The target is a STAS/SEC14 domain-containing protein from Archangiaceae.

Target sequence: MTPGHREWRIGTHTLRFEPPDLLRIDFRGVLTLEDAPHMVEVYRELGTSVRLYALGSMSEAEPLEPEVRHYLSEHMRPEWFHATVYFGARLVHKALIKGVVLAAHLDDVMEKAATERSLQTIHFVSTREEAEQLILQLRAQQSGLVA

Starting minibinder: SKEEEAAREKKILLKVAKKELAKTKDPDDAAAIRAIIKGGEATKDPDKILNAITPFAVATGNYGFVPRAVEALL

Structure prediction before any mutation:
Amino acid sequence: MTPGHREWRIGTHTLRFEPPDLLRIDFRGVLTLEDAPHMVEVYRELGTSVRLYALGSMSEAEPLEPEVRHYLSEHMRPEWFHATVYFGARLVHKALIKGVVLAAHLDDVMEKAATERSLQTIHFVSTREEAEQLILQLRAQQSGLVA
Amino acid sequence: SKEEEAAREKKILLKVAKKELAKTKDPDDAAAIRAIIKGGEATKDPDKILNAITPFAVATGNYGFVPRAVEALL
Repeated sequence: MTPGHREWRIGTHTLRFEPPDLLRIDFRGVLTLEDAPHMVEVYRELGTSVRLYALGSMSEAEPLEPEVRHYLSEHMRPEWFHATVYFGARLVHKALIKGVVLAAHLDDVMEKAATERSLQTIHFVSTREEAEQLILQLRAQQSGLVA
Repeated sequence: SKEEEAAREKKILLKVAKKELAKTKDPDDAAAIRAIIKGGEATKDPDKILNAITPFAVATGNYGFVPRAVEALL
């Protein structure tokens, strides 16, 4: 059963689920250790019902703090997502996100092959429009329409 | 400026890669890091350097390479 339209405000961040499988995230400021578990719970609730395409704005985001990076590496699960597409990310954001995936492997949360697959499903583009276009392309590939 | 930030990021990533090279004993791994450095010196785009580091870290099990790059960029 596909979840209906829902919205969340978690600290300074907002999430909006658009059926059937799109989660839009607007990251603003610091993702705190108080907020991170709430955000992960949204991913888990939705991601166990459908496999998600996530679209994240990073243009107003601050770098992840060490304790939050550790929390994410232990609790994020790659099977919740078809793909994650970030736009507006600075280089340090890209490095941090890749680092979280690698740390999950080191903590035995994720096997090497799954680590490689997870890294391949993470995408960085410059603009919202490019992110929207990429998600359309990825959906077409998933359904075999572009094959 | 965007160009100044990219140049700073490139310098940082190359410095991290050179430190990794100095610590690397496996000759195949060292050759791969030298290739990352050479490619990084030829580009103005620090994303290309990060994109080269990531699969190397996975393939060789040098997962500390990316966290060290993160710390240097912060």

All structures and binding effects described here come from computational prediction, and none has been measured at the bench.

## Trial 1: A22K

A22K, in the binder's first helix, leaves the modelled interaction essentially unchanged. Neither the alanine nor the longer, positively charged lysine keeps up any contact with the target. The starting design remains the incumbent, the design on which each substitution is made and against which it is judged.

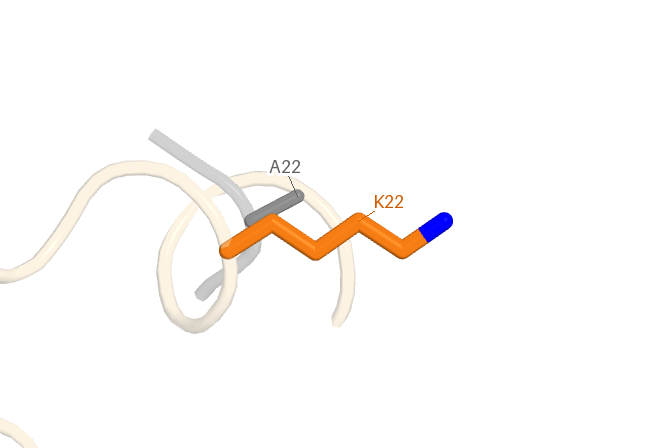
Binder substitution A22K, with no target residue near enough to draw; close-ups show the old side chain in gray, the new in orange and target residues in blue. Here and below, any dashes link polar atoms that lie close in one sampled model; some don't hold up in repeat predictions, and the text doesn't count them.

## Trial 2: E9Y

E9Y, also in helix 1, is predicted to impair binding severely. The glutamate rests against target L91, but with tyrosine the binder can no longer be placed reliably. A rigid aromatic ring may be too bulky beside this leucine, which binder L13, P46, L50 and L73 also surround. E9 stays.

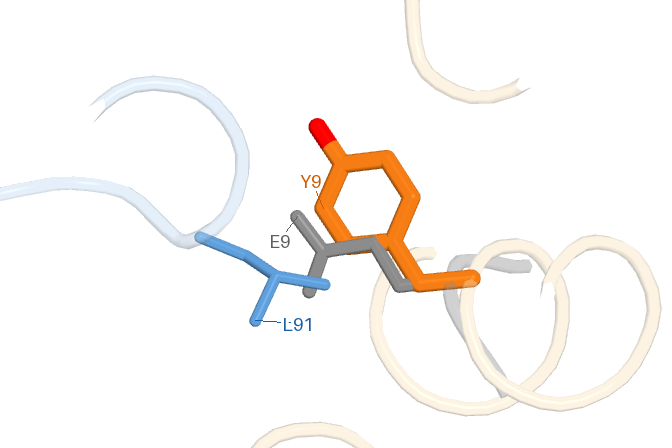
E9Y on the binder, shown with target L91.

## Trial 3: L50F

With L50F in helix 3, the modelled interaction gets much weaker. The leucine lies against target L91, K94, A95 and K98, whereas phenylalanine reaches only L91 and A95. Binder L13 also loses target L91, binder D47 no longer nestles against K94, and the hydrogen bond from binder N51 to K98 disappears. The ring probably fits poorly enough to disturb its neighbors, and the substitution is dropped.

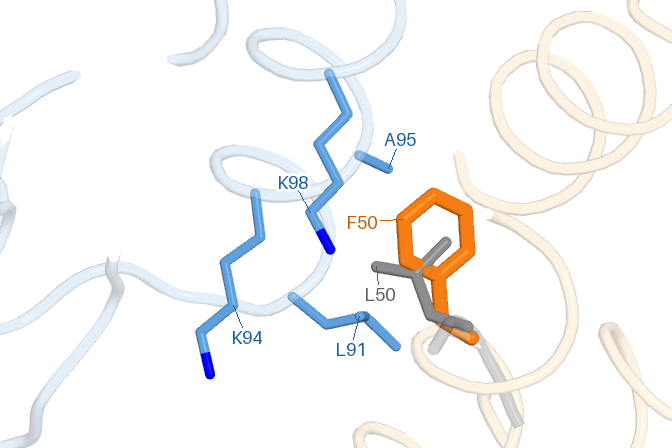
Binder L50F among target L91, K94, A95 and K98.

## Trial 4: L74D

Changing the binder's last residue, L74D, is predicted to impair binding greatly. From its position just past helix 4, the leucine covers target P63 and V92. Aspartate only grazes them, and the contact between binder L13 and target L91 is lost too. A short, charged side chain seems a poor cover for this nonpolar patch, so L74 is retained.

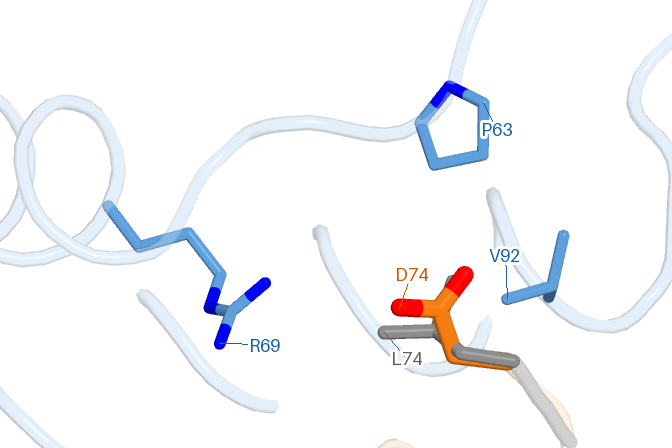
Binder L74D with target P63, R69 and V92.

## Trial 5: L73Y

L73Y, at the end of helix 4, makes the modelled interaction far weaker. The leucine sits against target L91 and V92, while the tyrosine variant has no dependable bound arrangement. The larger ring and its polar hydroxyl may not suit this hydrophobic spot. The incumbent stands.

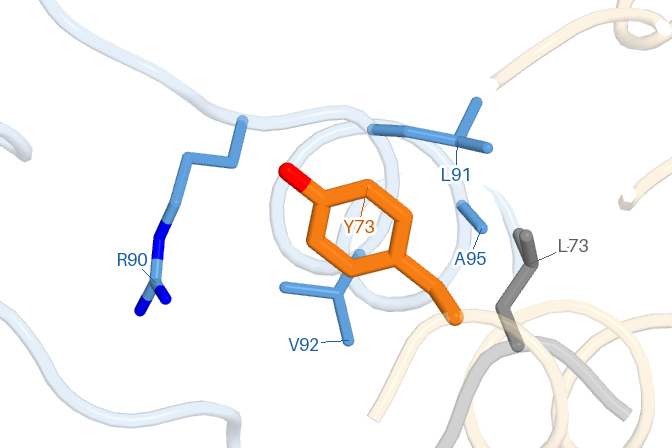
Binder L73Y beside target R90, L91, V92 and A95.

## Trial 6: L13A

Trimming helix 1 with L13A is predicted to impair binding sharply. L13 touches only target L91, yet with alanine the position of the whole binder becomes uncertain. The missing carbons may be needed to enclose L91, to support the binder's own fold, or both. The leucine is kept.

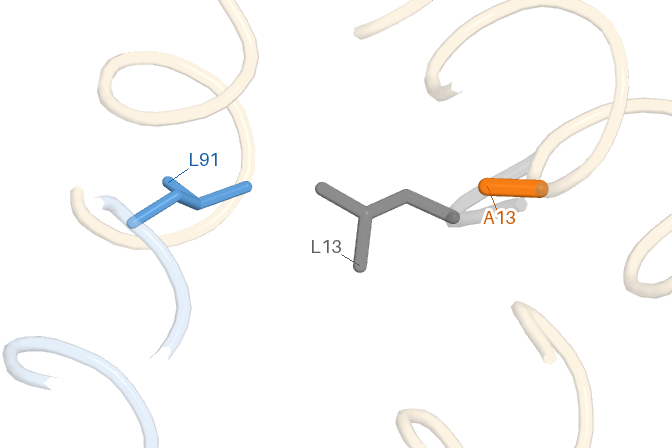
Binder L13A near target L91, with the variant overlaid on the earlier design's pose.

## Trial 7: L73R

Under L73R, the modelled interaction becomes much weaker. The leucine's contacts with target L91 and V92 give way to a complex too uncertain to interpret. Arginine and tyrosine are both larger and more polar than leucine, which suggests a need for a compact hydrophobic side chain here. L73 stays.

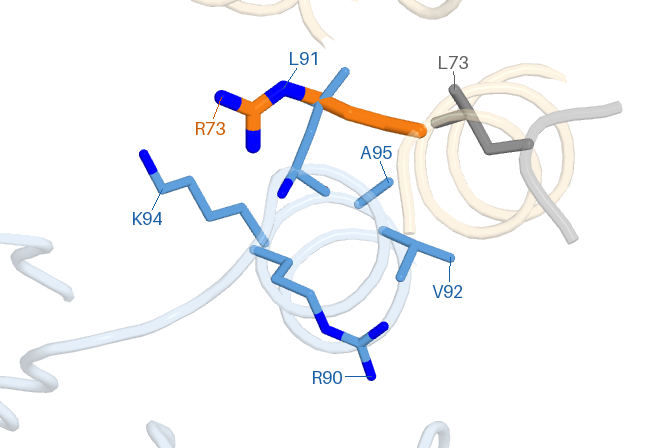
Binder L73R, superimposed on the earlier design's pose, with target R90, L91, V92, K94 and A95.

## Trial 8: A35D

A35D, in helix 2, has no appreciable effect on predicted binding. The position makes no lasting contact with the target as either alanine or aspartate, so the new charge has no evident partner there. The starting design is still the incumbent.

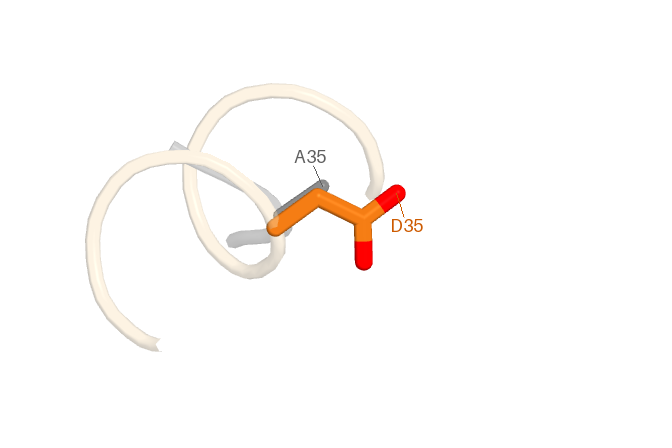
Binder A35D, with no target residue close enough to show.

## Trial 9: V70M

V70M, in helix 4, is predicted to impair binding. Methionine keeps the valine's contacts with target A95 and L96 and extends to R69. Elsewhere, binder V66 picks up target K98, while binder L13 loses L91. The long, flexible side chain may shift how the binder sits, at a cost that the added contacts do not repay. It is not carried forward.

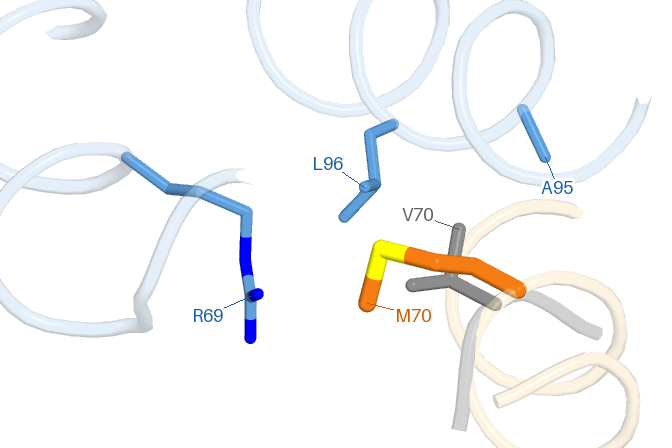
Binder V70M with target R69, A95 and L96.

## Trial 10: V58Y

With V58Y in helix 3, the modelled interaction gets weaker. Valine touches target K112 and E116. Tyrosine keeps these, adds L102, H105 and T115, and forms a hydrogen bond to the backbone of K112. The contacts look richer and do not explain the outcome. V58 is retained.

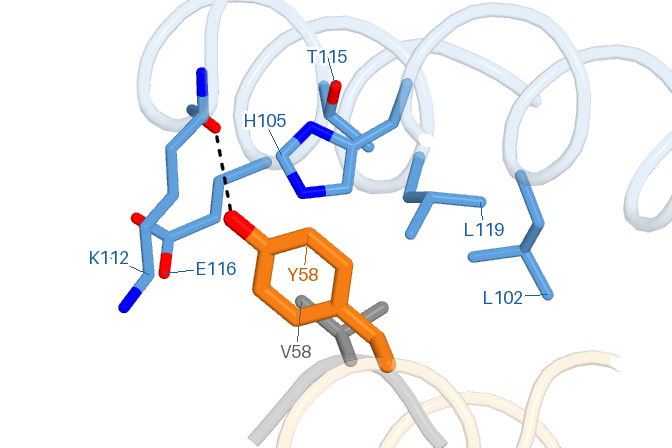
Binder V58Y among target L102, H105, K112, T115, E116 and L119.

## Trial 11: E9D

E9D leaves predicted binding about where it was. Aspartate is one carbon shorter than glutamate, carries the same charge and still lies against target L91. Taken with E9Y, this suggests that the position tolerates a smaller acid but not a bulky ring. The incumbent keeps E9.

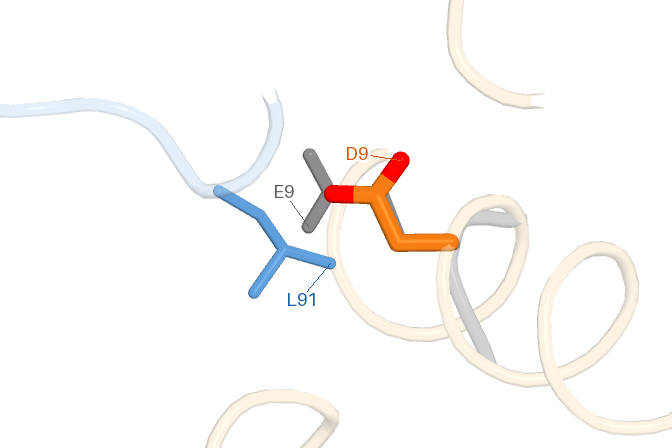
Binder E9D next to target L91.

## Trial 12: L50Y

L50Y is predicted to impair binding by a wide margin. Where leucine fits among target L91, K94, A95 and K98, tyrosine leaves the binder without a trustworthy placement. Phenylalanine also fares badly here, so the likely problem is the ring itself, with or without a hydroxyl. L50 remains.

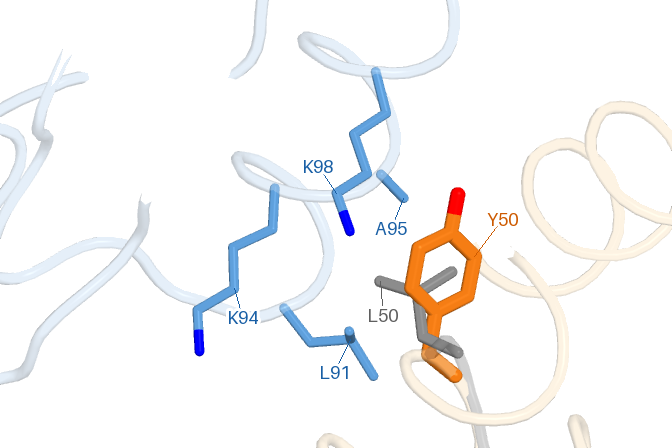
Binder L50Y with target L91, K94, A95 and K98.

## Trial 13: V70I

With V70I, the modelled interaction gets stronger. Isoleucine meets the same target residues as valine, A95 and L96. It adds a carbon while keeping the branch next to the backbone that methionine lacks, so it plausibly fills the space more snugly without displacing anything. This variant becomes the incumbent.

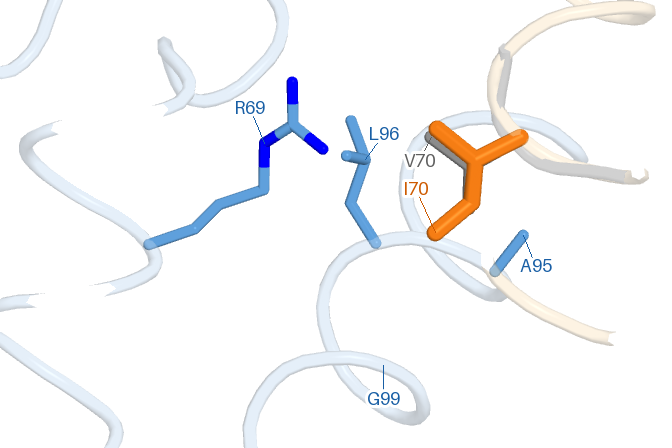
Binder V70I beside target R69, A95, L96 and G99.

## Trial 14: P55D

P55D, in helix 3, is predicted to improve binding. Neither residue holds a steady contact with the target, so direct contacts do not account for the gain. Removing a proline might relax the helix, or the acid might be drawn at long range to the target's lysines, but both ideas are conjecture. The incumbent now carries V70I and P55D.

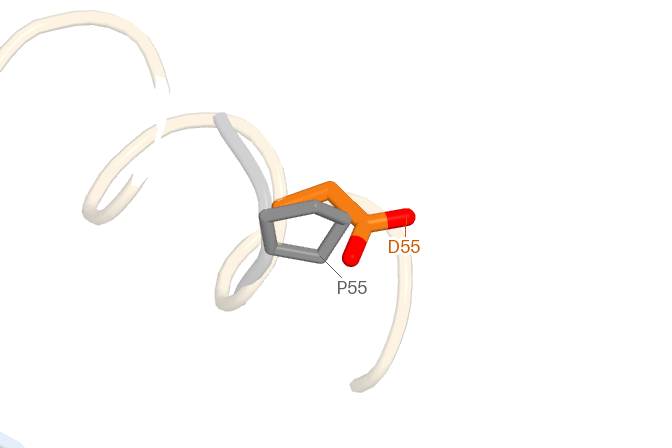
Binder P55D, too far from the target for any of its residues to be drawn.

## Trial 15: T54D

One position earlier, T54D makes the modelled interaction weaker. Threonine leans on target K98. Aspartate keeps that contact, forms a salt bridge with the lysine and also touches L102. Stripping water from a carboxylate next to a leucine may cost more than the salt bridge returns. T54 stays.

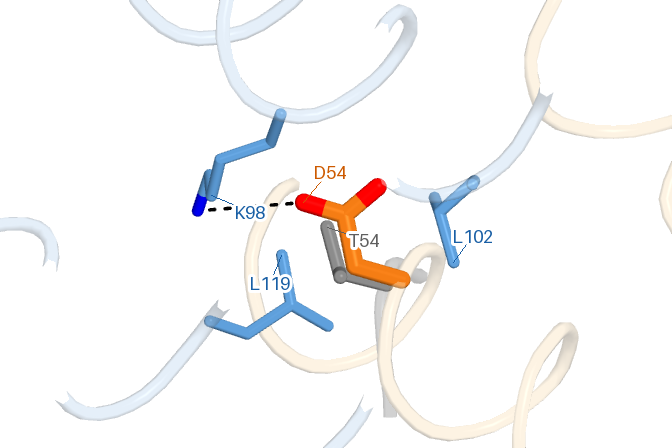
Binder T54D with target K98, L102 and L119.

## Trial 16: P67F

P67F, in helix 4, is predicted to improve binding. The proline has no persistent contact with the target, whereas phenylalanine spreads over G99, L102, A103 and L106. The small glycine and alanine probably leave room for a ring, with the leucines offering hydrophobic edges. Binder L50 also regains its contact with target K98, and binder E71 its salt bridge with target R69. P67F joins V70I and P55D in the incumbent.

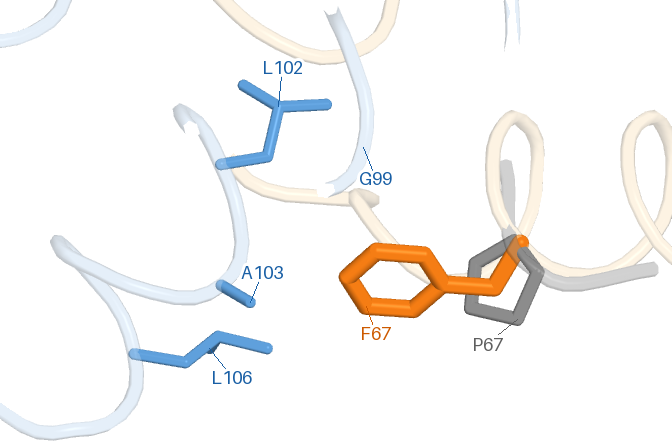
Binder P67F against target G99, L102, A103 and L106.

## Trial 17: L73Y

When L73Y is made on the updated incumbent, the modelled interaction again gets much weaker. This time the contacts can be read: tyrosine keeps target V92 but gives up L91. The salt bridge between binder E71 and target R69 breaks, and binder L74 leaves target P63. A new hydrogen bond from the backbone of binder A59 to target K112 does not compensate. The ring appears to unsettle the end of helix 4, and L73 is kept.

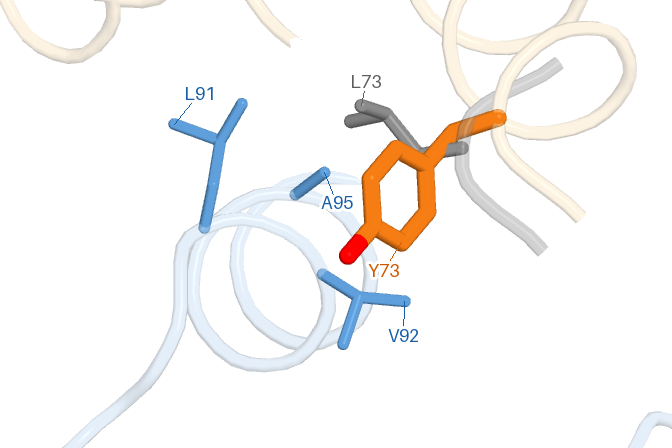
Binder L73Y with target L91, V92 and A95.

## What the predictions favor

The best design overall carries P55D, P67F and V70I. It has a confidently modelled interface and is predicted to bind far better than the starting design.

Final minibinder: SKEEEAAREKKILLKVAKKELAKTKDPDDAAAIRAIIKGGEATKDPDKILNAITDFAVATGNYGFVFRAIEALL

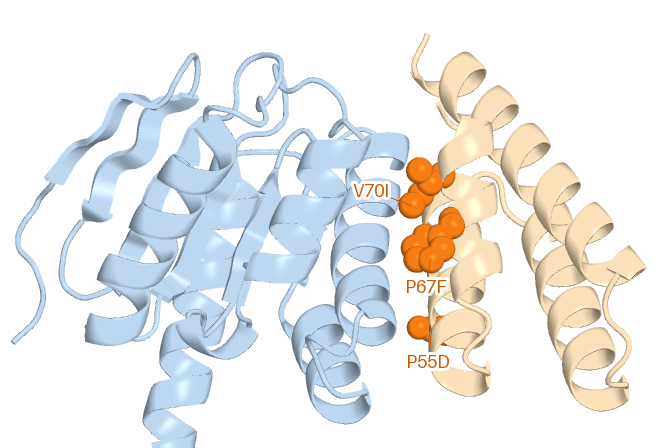
The whole final complex, with the target in pale blue, the binder in pale orange and the side chains that differ from the start as orange spheres.

The predictions favor close hydrophobic packing along the target's helical surface from L91 to L106. Leucine is preferred to every alternative tried at binder positions 13, 50 and 73, which surround target L91, and at 74, which covers target P63 and V92. Binder position 70 does best with isoleucine against target A95 and L96, and position 67 benefits from phenylalanine in the space by target G99 and A103. Aspartate is favored over proline at binder position 55, for reasons that remain unclear, and either acid serves at position 9.

Polar contacts accompany this core: binder D47 with target K94, N51 with K98, Y63 with H105, and E71 with R69. These binder residues are never substituted, so their individual worth is untested.

The predictions disfavor the aromatic rings tried at binder positions 9, 50, 58 and 73, alanine at 13, methionine at 70, arginine at 73, and aspartate at 54 or 74. Extra contacts or a new salt bridge do not guarantee a predicted gain on this target, which seems to reward side chains that fill available space while leaving the packing around L91 intact.